# A Minibinder and Its Variants Against a Bacterial Phosphatase

We start with a helical minibinder of 68 residues, modelled with its second helix lying across bacterial D,D-heptose 1,7-bisphosphate phosphatase and its third and fourth helices touching at either side.

The target sequence: MVIRRCVFLDRDGVINVKADEGEYIHNWDEFQWIPNTIDWIRLFNALDFLVIVVTNQRGVARGKMTQANVDAIHEQMVRELAKKDAIINDVFVCPHEIGTCHCRKPQPGMIHAARDKWNIDVERSLMIGDSESDRQLASNCEMRFIQVRDGRICGKTLQHVIARLGDDCADG

The starting binder: QFPFLNLLSKKDREELMDQLEIIFEMKKEGMELTDENTEKLIKILSGRFNVSEEDIRAIVEEVLRLAQ

Predicted starting complex, target first:
């Protein structure tokens, strides 16, 4: 079994625009892309990382949508990404109420399930997310965390370094 | 020095830098980049931003050097 590295992606706020607070994405028509993430998925594919979505969908437990609704969204998401040469290898969902499972982020259950299914070296993998639960999940699993906000990477080390290393026209 | 950056729109420059930040972080985590992976990466960025492969190669190689 080949040991793989993985980029774990949150869905809401990373792949699709988040619903308003207290609201959910109920169906495909409500799903709006964050376009930069499509480019990132293609990058990860080219670098031979598995790309796996891990998402909390408490709306199922709250009766706001069914598991079938969530599955249909994810099937369409994966198909549409594939048309753009952006491959998602798997999707893991926690549909449970808070405090009733081991898989709701920041608990590591979805990461461990992905690890076991795909033979992933978790410590050489990374998590991309927009929330504290994603950061804490990465910490709990000893993964590096890359934070995103509004479709942009936070913590821009290279901008500082690249400008210093001889971009004399950076202000132009 | 990367003069082509000044020819990109602000949006494209920011998006390219975001992808380079990801490459930088992955390299710091011990990513080994084969010649094949490097060529794929260069083609993807060159096509996405409509920048020559030569210019993309130059900036990618510098990013990888800085991550060491």
């Amino acid at each position: 079994m080949v040991i793989r590295r993985c980029v774990f992606l949150d869905r809401d706020g990373v792949i699709n625009v988040k619903a308003d607070e207290g609201e959910y994405i109920h169906n495909w028509d409500e799903f709006q892309w964050i376009p930069n993430t499509i480019d990132w998925i293609r990058l990860f594919n080219a670098l031979d990382f598995l790309v796996i979505v891990v998402t909390n969908q408490r709306g199922v437990a709250r009766g706001k949508m069914t598991q079938a609704n969530v599955d249909a969204i994810h099937e369409q998401m994966v198909r549409e990404l594939a048309k753009k040469d952006a491959i998602i290898n798997d999707v893991f969902v926690c549909p449970h109420e808070i405090g009733t499972c081991h898989c709701r982020k920041p608990q590591p259950g979805m990461i461990h399930a992905a690890r076991d299914k795909w033979n992933i070296d978790v410590e050489r993998s990374l998590m991309i997310g927009d929330s504290e639960s994603d950061r804490q999940l990465a910490s709990n699993c000893e993964m590096r965390f890359i934070q995103v906000r509004d479709g942009r990477i936070c913590g821009k080390t290279l901008q500082h370094v690249i400008a210093r290393l001889g971009d004399d026209c950076a202000d132009g | 020095q990367f003069p082509f950056l000044n020819l990109l729109s602000k949006k494209d420059r920011e998006e390219l830098m975001d992808q380079l930040e990801i490459i930088f972080e992955m390299k710091k985590e011990g990513m080994e980049l084969t010649d094949e992976n490097t060529e794929k990466l260069i083609k993807i960025l060159s096509g996405r931003f409509n920048v020559s492969e030569e210019d993309i190669r130059a900036i990618v190689e510098e990013v990888l050097r800085l991550a060491q």

In the middle of the interface, the binder's I22, I23 and M26 meet a hydrophobic patch that includes target W40, L43, F44 and F49. Around it lie charged target residues such as D39, R144 and R152.

Every structure and binding effect here is computed rather than measured, so treat each as a prediction, however plausible. We compare each design with its parent, the best one up to that point.

## L20M/M26W

Both mutations are on helix 2. L20 only grazes target L158, while M26 nestles among target F44, L47, F49 and L126.

The predicted effect is negative. M20 stays marginal, and W26 keeps F49 and L126 but loses F44 and L47. The indole may be too bulky for this pocket, though we cannot separate the two changes.

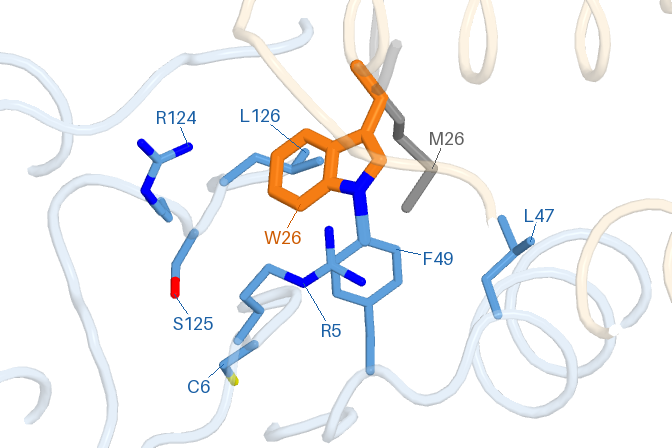
M26W beside target L47, F49 and L126, with the old side chain gray, the new one orange and the target blue. These views use one predicted model apiece and draw its polar contacts as dashes; some don't hold up in repeat predictions, and the text doesn't count them.

## E21D/E25P

On the same helix, E21 hydrogen-bonds to the target backbone at T157, L158 and Q159, and E25 rests against target I146.

Here the predicted effect is strongly negative. The shorter D21 keeps only the L158 hydrogen bond, while P25 still touches I146. Proline lacks the amide hydrogen a helix relies on, so helix strain, shorter reach or both could be responsible.

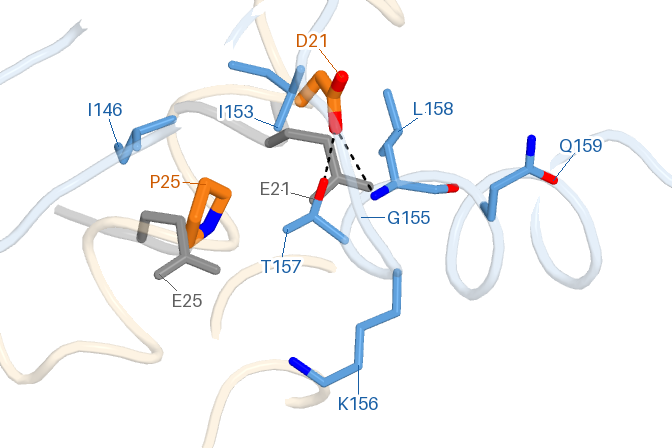
E21D/E25P with target I146, T157, L158 and Q159.

## M26Y/I44E

We return to M26 in its hydrophobic pocket, and also change I44 on helix 3, which brushes target R42 and A46.

This pair has a negative predicted effect. Y26 hydrogen-bonds to target R5 and keeps F49, but gives up F44, L47 and L126; E44 hardly reaches R42. One polar contact may be poor compensation for the lost packing, although the glutamate could contribute too.

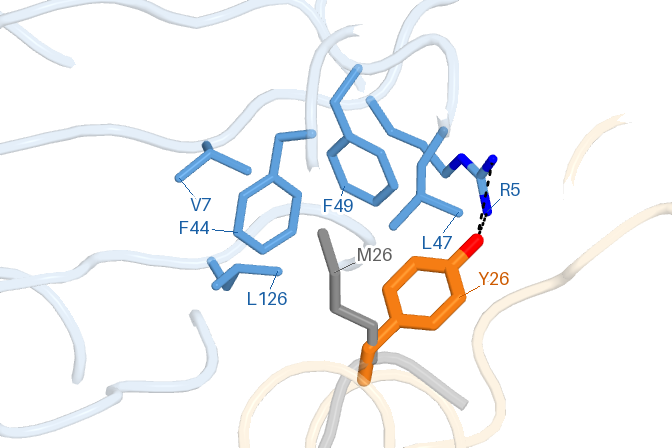
M26Y among target R5, F44, L47, F49 and L126.

## I23R

Now take a single mutation on helix 2, where I23 leans on target L43.

The predicted effect is negative. R23 finds no steady partner on the target, which suggests that a long, charged side chain cannot replace this small hydrophobic contact.

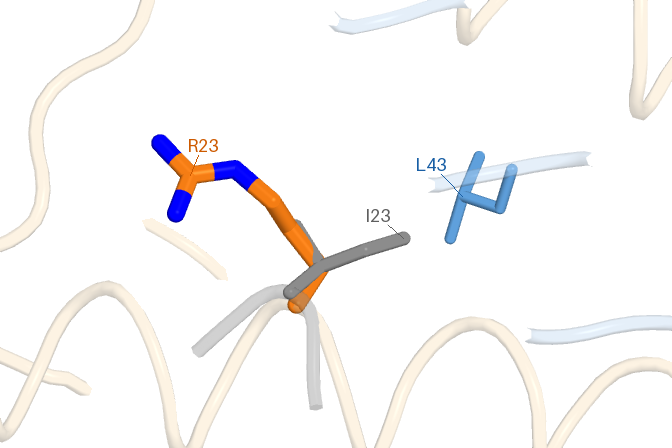
I23R next to target L43.

## I23L/L66Q

That same isoleucine beside target L43 becomes leucine. On helix 4, L66, which contacts target V161 and L165, becomes glutamine.

The predicted effect is neutral, so we keep the parent. L23 just skims target L47, and Q66 retains V161. Position 23 apparently accepts a similar aliphatic residue, and position 66 a polar one.

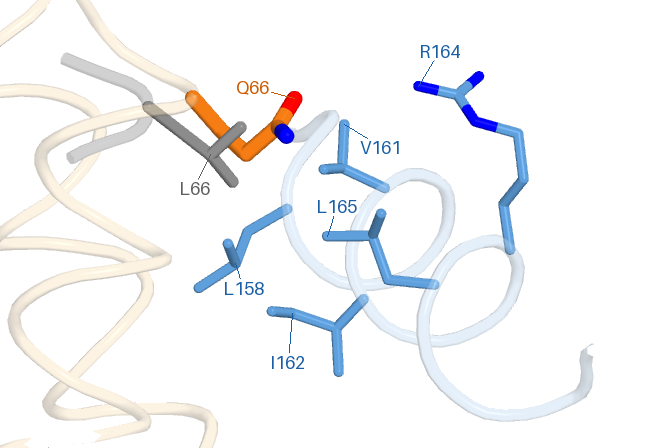
L66Q near target V161, I162 and L165.

## Q19L/I22V

On helix 2, Q19 touches target W40, and I22 sits against target W40, F44 and I153.

Together the mutations have a negative predicted effect. L19 spreads over target D39, W40 and L43, but V22 holds only F44. Plausibly, extra contact at 19 cannot make up for a smaller side chain at the center.

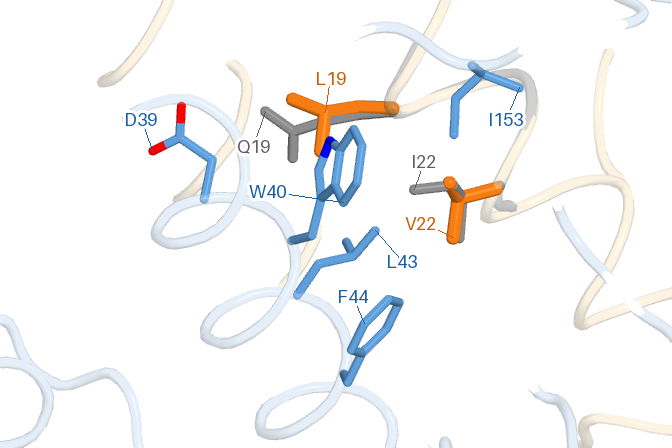
Q19L/I22V with target D39, W40, L43, F44 and I153.

## I23A/E25L

This design alters I23, against target L43, and E25, against target I146.

The prediction comes out negative. A23 has no lasting target contact, and L25 simply meets I146 as the glutamate did. Losing the packing at 23 would agree with the arginine result, though E25L is not tested alone.

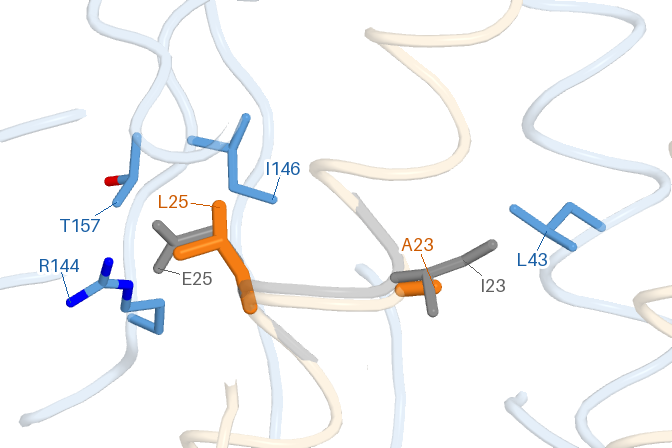
I23A/E25L with target L43 and I146.

## I44L

Over on helix 3, I44 makes only glancing contact with target R42 and A46.

The predicted effect is positive, and this design becomes the parent. L44 now settles against target R42 and L43, and binder Q19 also reaches L43, although binder D18 and E21 lose contacts with target K156. Leucine is the same size as isoleucine, so the gain probably comes from its shape or its greater preference for helices.

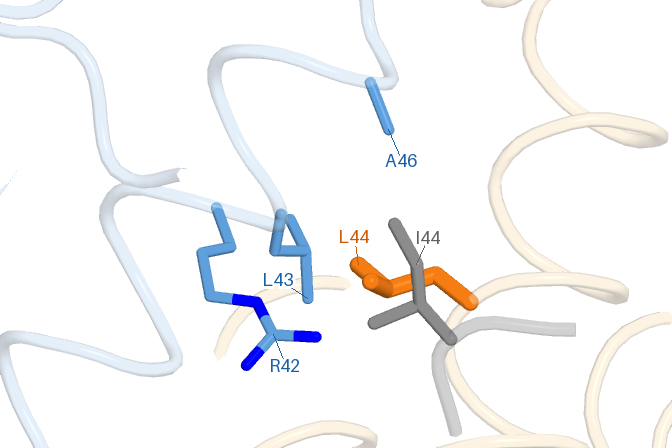
I44L against target R42, L43 and A46.

## E21V

In this parent, E21 contacts target I153 and L158 and hydrogen-bonds to the L158 backbone.

The predicted effect is neutral, and E21 stays. The binder shifts its pose, with V21 against target I153, T157, L158 and V161. Hydrophobic contact may be offsetting the lost hydrogen bond.

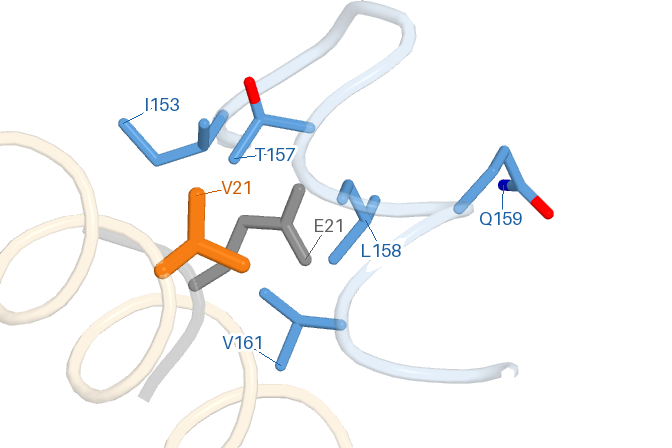
E21V with target I153, T157, L158 and V161.

## Q19R/I22L

Q19 now lies against target D39 and L43, while I22 reaches target W40, L43, F44, I146 and I153.

We get a negative predicted effect, even though R19 forms a salt bridge with D39. It loses L43, and both L22 and binder E25 lose target I146. The new charge pair seems not to repay the poorer fit, but either mutation could be at fault.

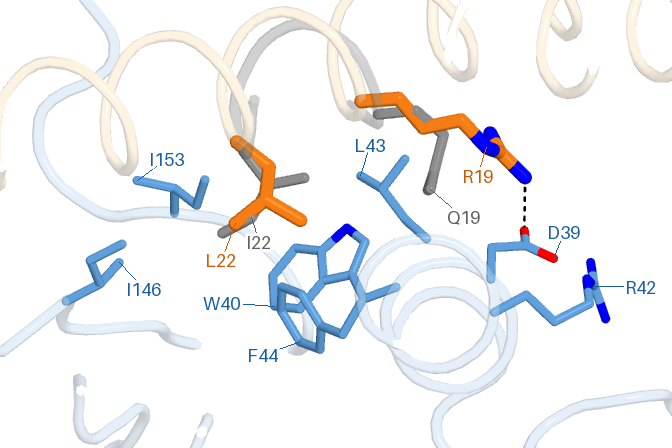
Q19R/I22L with target D39, W40, L43, F44 and I146.

## E15S/M26L

E15, early in helix 2, sits close to the like charge of target D39. M26 still occupies the pocket of target F44, L47, F49 and L126.

The predicted effect is positive, and we carry both mutations forward. S15 hydrogen-bonds to D39, L26 keeps all the pocket contacts except L47, and binder E14 and D18 gain contacts with target R152. Relief of charge repulsion is a reasonable explanation, as is a less flexible pocket residue; the credit belongs to the pair.

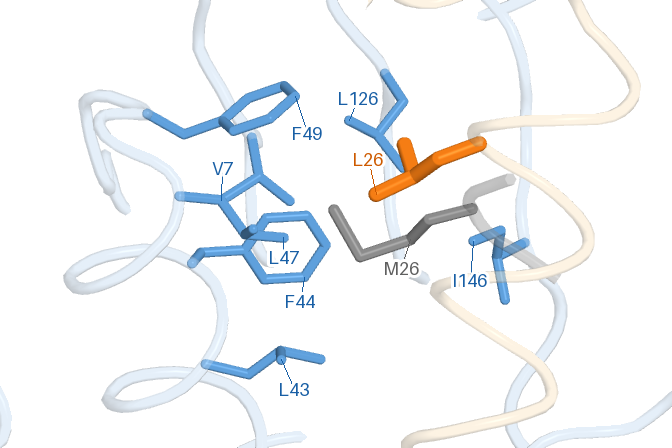
M26L among target F44, L47, F49 and L126.

## L26V

The new L26, touching target F44, F49 and L126, now becomes valine.

The prediction is essentially unchanged, and leucine stays. V26 keeps both phenylalanines and loses L126, while binder E25 regains target I146. The pocket appears to tolerate a smaller aliphatic residue more readily than a large aromatic one.

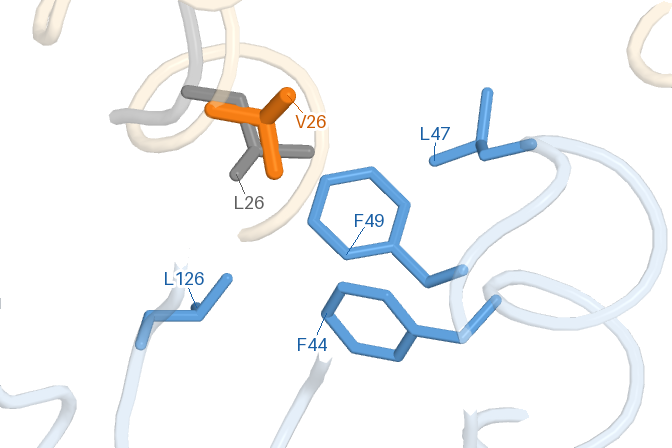
L26V with target F44, F49 and L126.

## L20F/L41H

L20 on helix 2 and L41 on helix 3 make only faint contact in this parent, with target L158 and L43 respectively.

Their replacement has a negative predicted effect. F20 remains peripheral, H41 closes on L43, and binder Q19 and I23 gain contacts, so the interface does not explain the result. Perhaps the binder's own packing suffers.

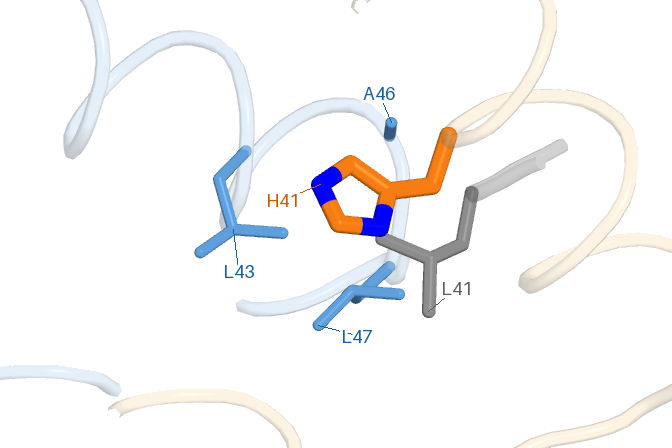
L41H near target L43, A46 and L47.

## M31F

M31, in the loop after helix 2, lightly brushes target F49.

The predicted effect is neutral, and the mutation is not kept. F31 contacts target R5, F49, R124 and S125, a reminder that touching more of the target need not improve a design.

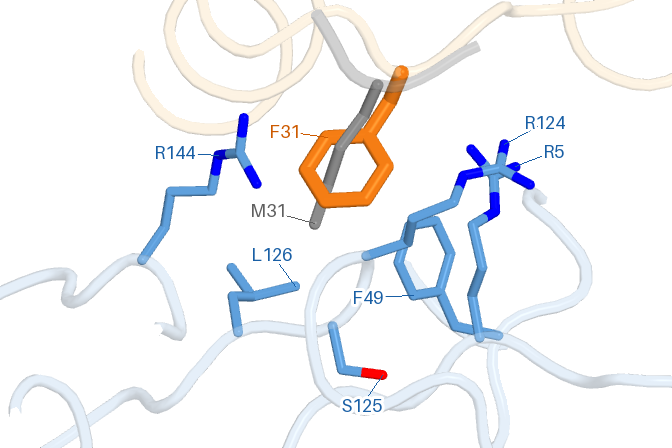
M31F with target R5, F49, R124 and S125.

## E29W/L33I

E29, at the end of helix 2, forms a salt bridge with target R144. L33, in the following loop, grazes target L47.

For this pair the predicted effect is positive, giving us a new parent. W29 gives up the salt bridge but lies against target L126, R144 and I146, while I33 remains marginal. The broad ring plausibly covers hydrophobic surface alongside the arginine, although a contribution from I33 cannot be excluded.

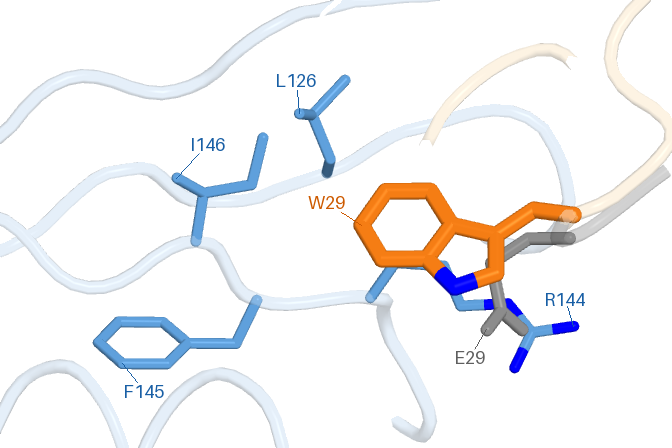
E29W against target L126, R144 and I146.

## L5A/E32H

L5 on helix 1 touches target A163, and the loop residue E32 hydrogen-bonds through its backbone to target R5.

We see a neutral predicted effect, and the parent stands. A5 meets target L165 instead, and H32 preserves the hydrogen bond, as we might expect when the backbone supplies it.

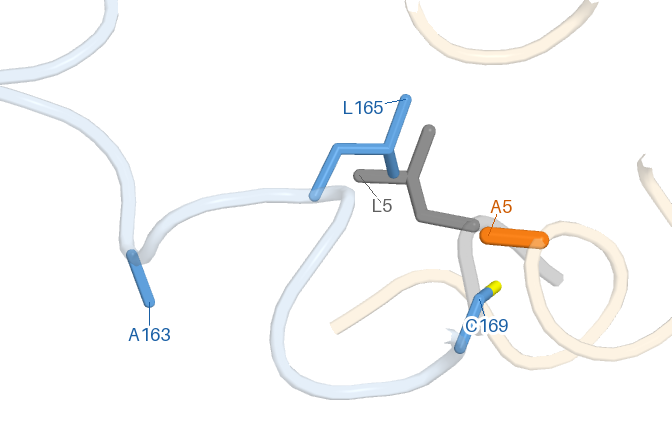
L5A near target A163 and L165.

## E14A/V63A

E14 on helix 2 makes a salt bridge with target R152, and V63 on helix 4 contacts target L158.

The predicted effect is negligible, so neither is retained. Both alanines still touch their partners. The lost salt bridge may matter little because binder D18 also lies against R152.

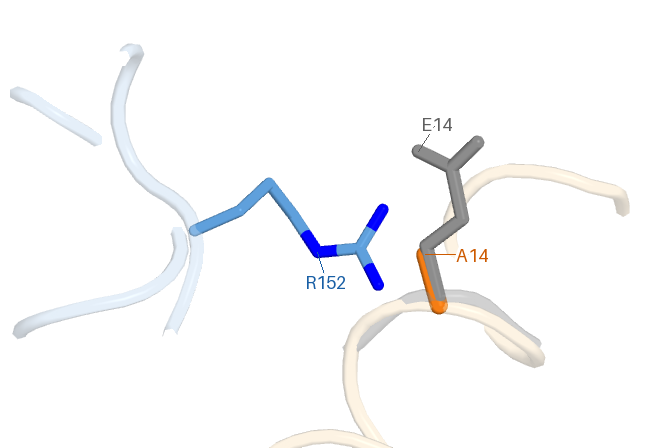
E14A beside target R152.

## E14Q

Here E14, paired with target R152, becomes its uncharged amide counterpart.

Again the predicted effect is neutral, and the parent remains. Q14 touches and hydrogen-bonds to R152, supporting the inference that a charge is optional here.

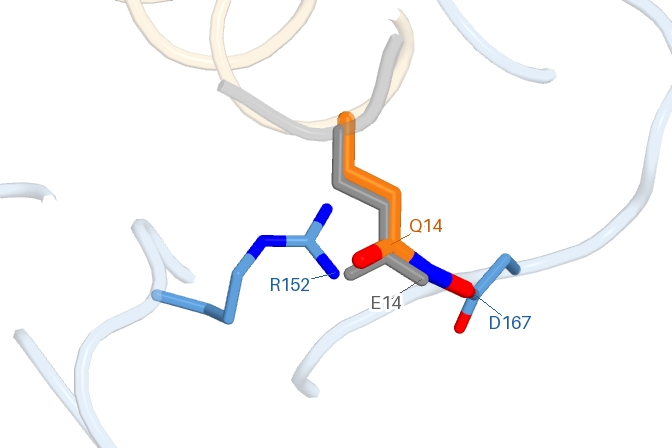
E14Q with target R152 and D167.

## E15S/M26L/E29W/L33I/I44L

The best design of the series carries these five mutations. Relative to the start, their predicted effect is strongly positive, and the interface is modelled with confidence.

Its sequence: QFPFLNLLSKKDRESLMDQLEIIFELKKWGMEITDENTEKLIKLLSGRFNVSEEDIRAIVEEVLRLAQ

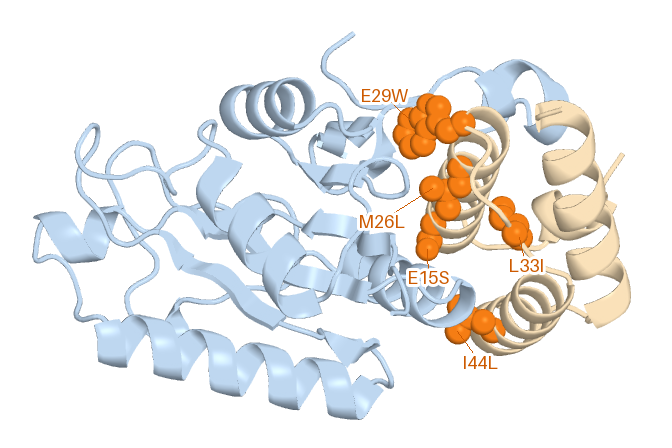
The whole final complex, with the target pale blue, the binder pale orange and side chains that differ from the start as orange spheres.

So what does this target want? The predictions favor an aliphatic center on binder helix 2: isoleucine at 22 against target W40, F44 and I153, isoleucine or leucine at 23, and leucine or valine at 26 against target F44 and F49. On helix 3, they favor leucine at 44 beside target R42, the one gain isolated by a single mutation.

At the ends of helix 2, they favor serine at 15 facing target D39 and tryptophan at 29 over target L126, R144 and I146, each judged alongside another mutation. Binder position 21 meets target L158 with either glutamate or, in a shifted pose, valine. Positions 5, 14, 31, 32, 63 and 66 tolerate the changes tried.

The predictions argue against arginine at binder position 23. From paired mutations, they also caution against large aromatics at 26, proline within helix 2, alanine at 23, replacing L20 and L41 together with ring-bearing residues, and trading central hydrophobic packing for a new hydrogen bond or salt bridge.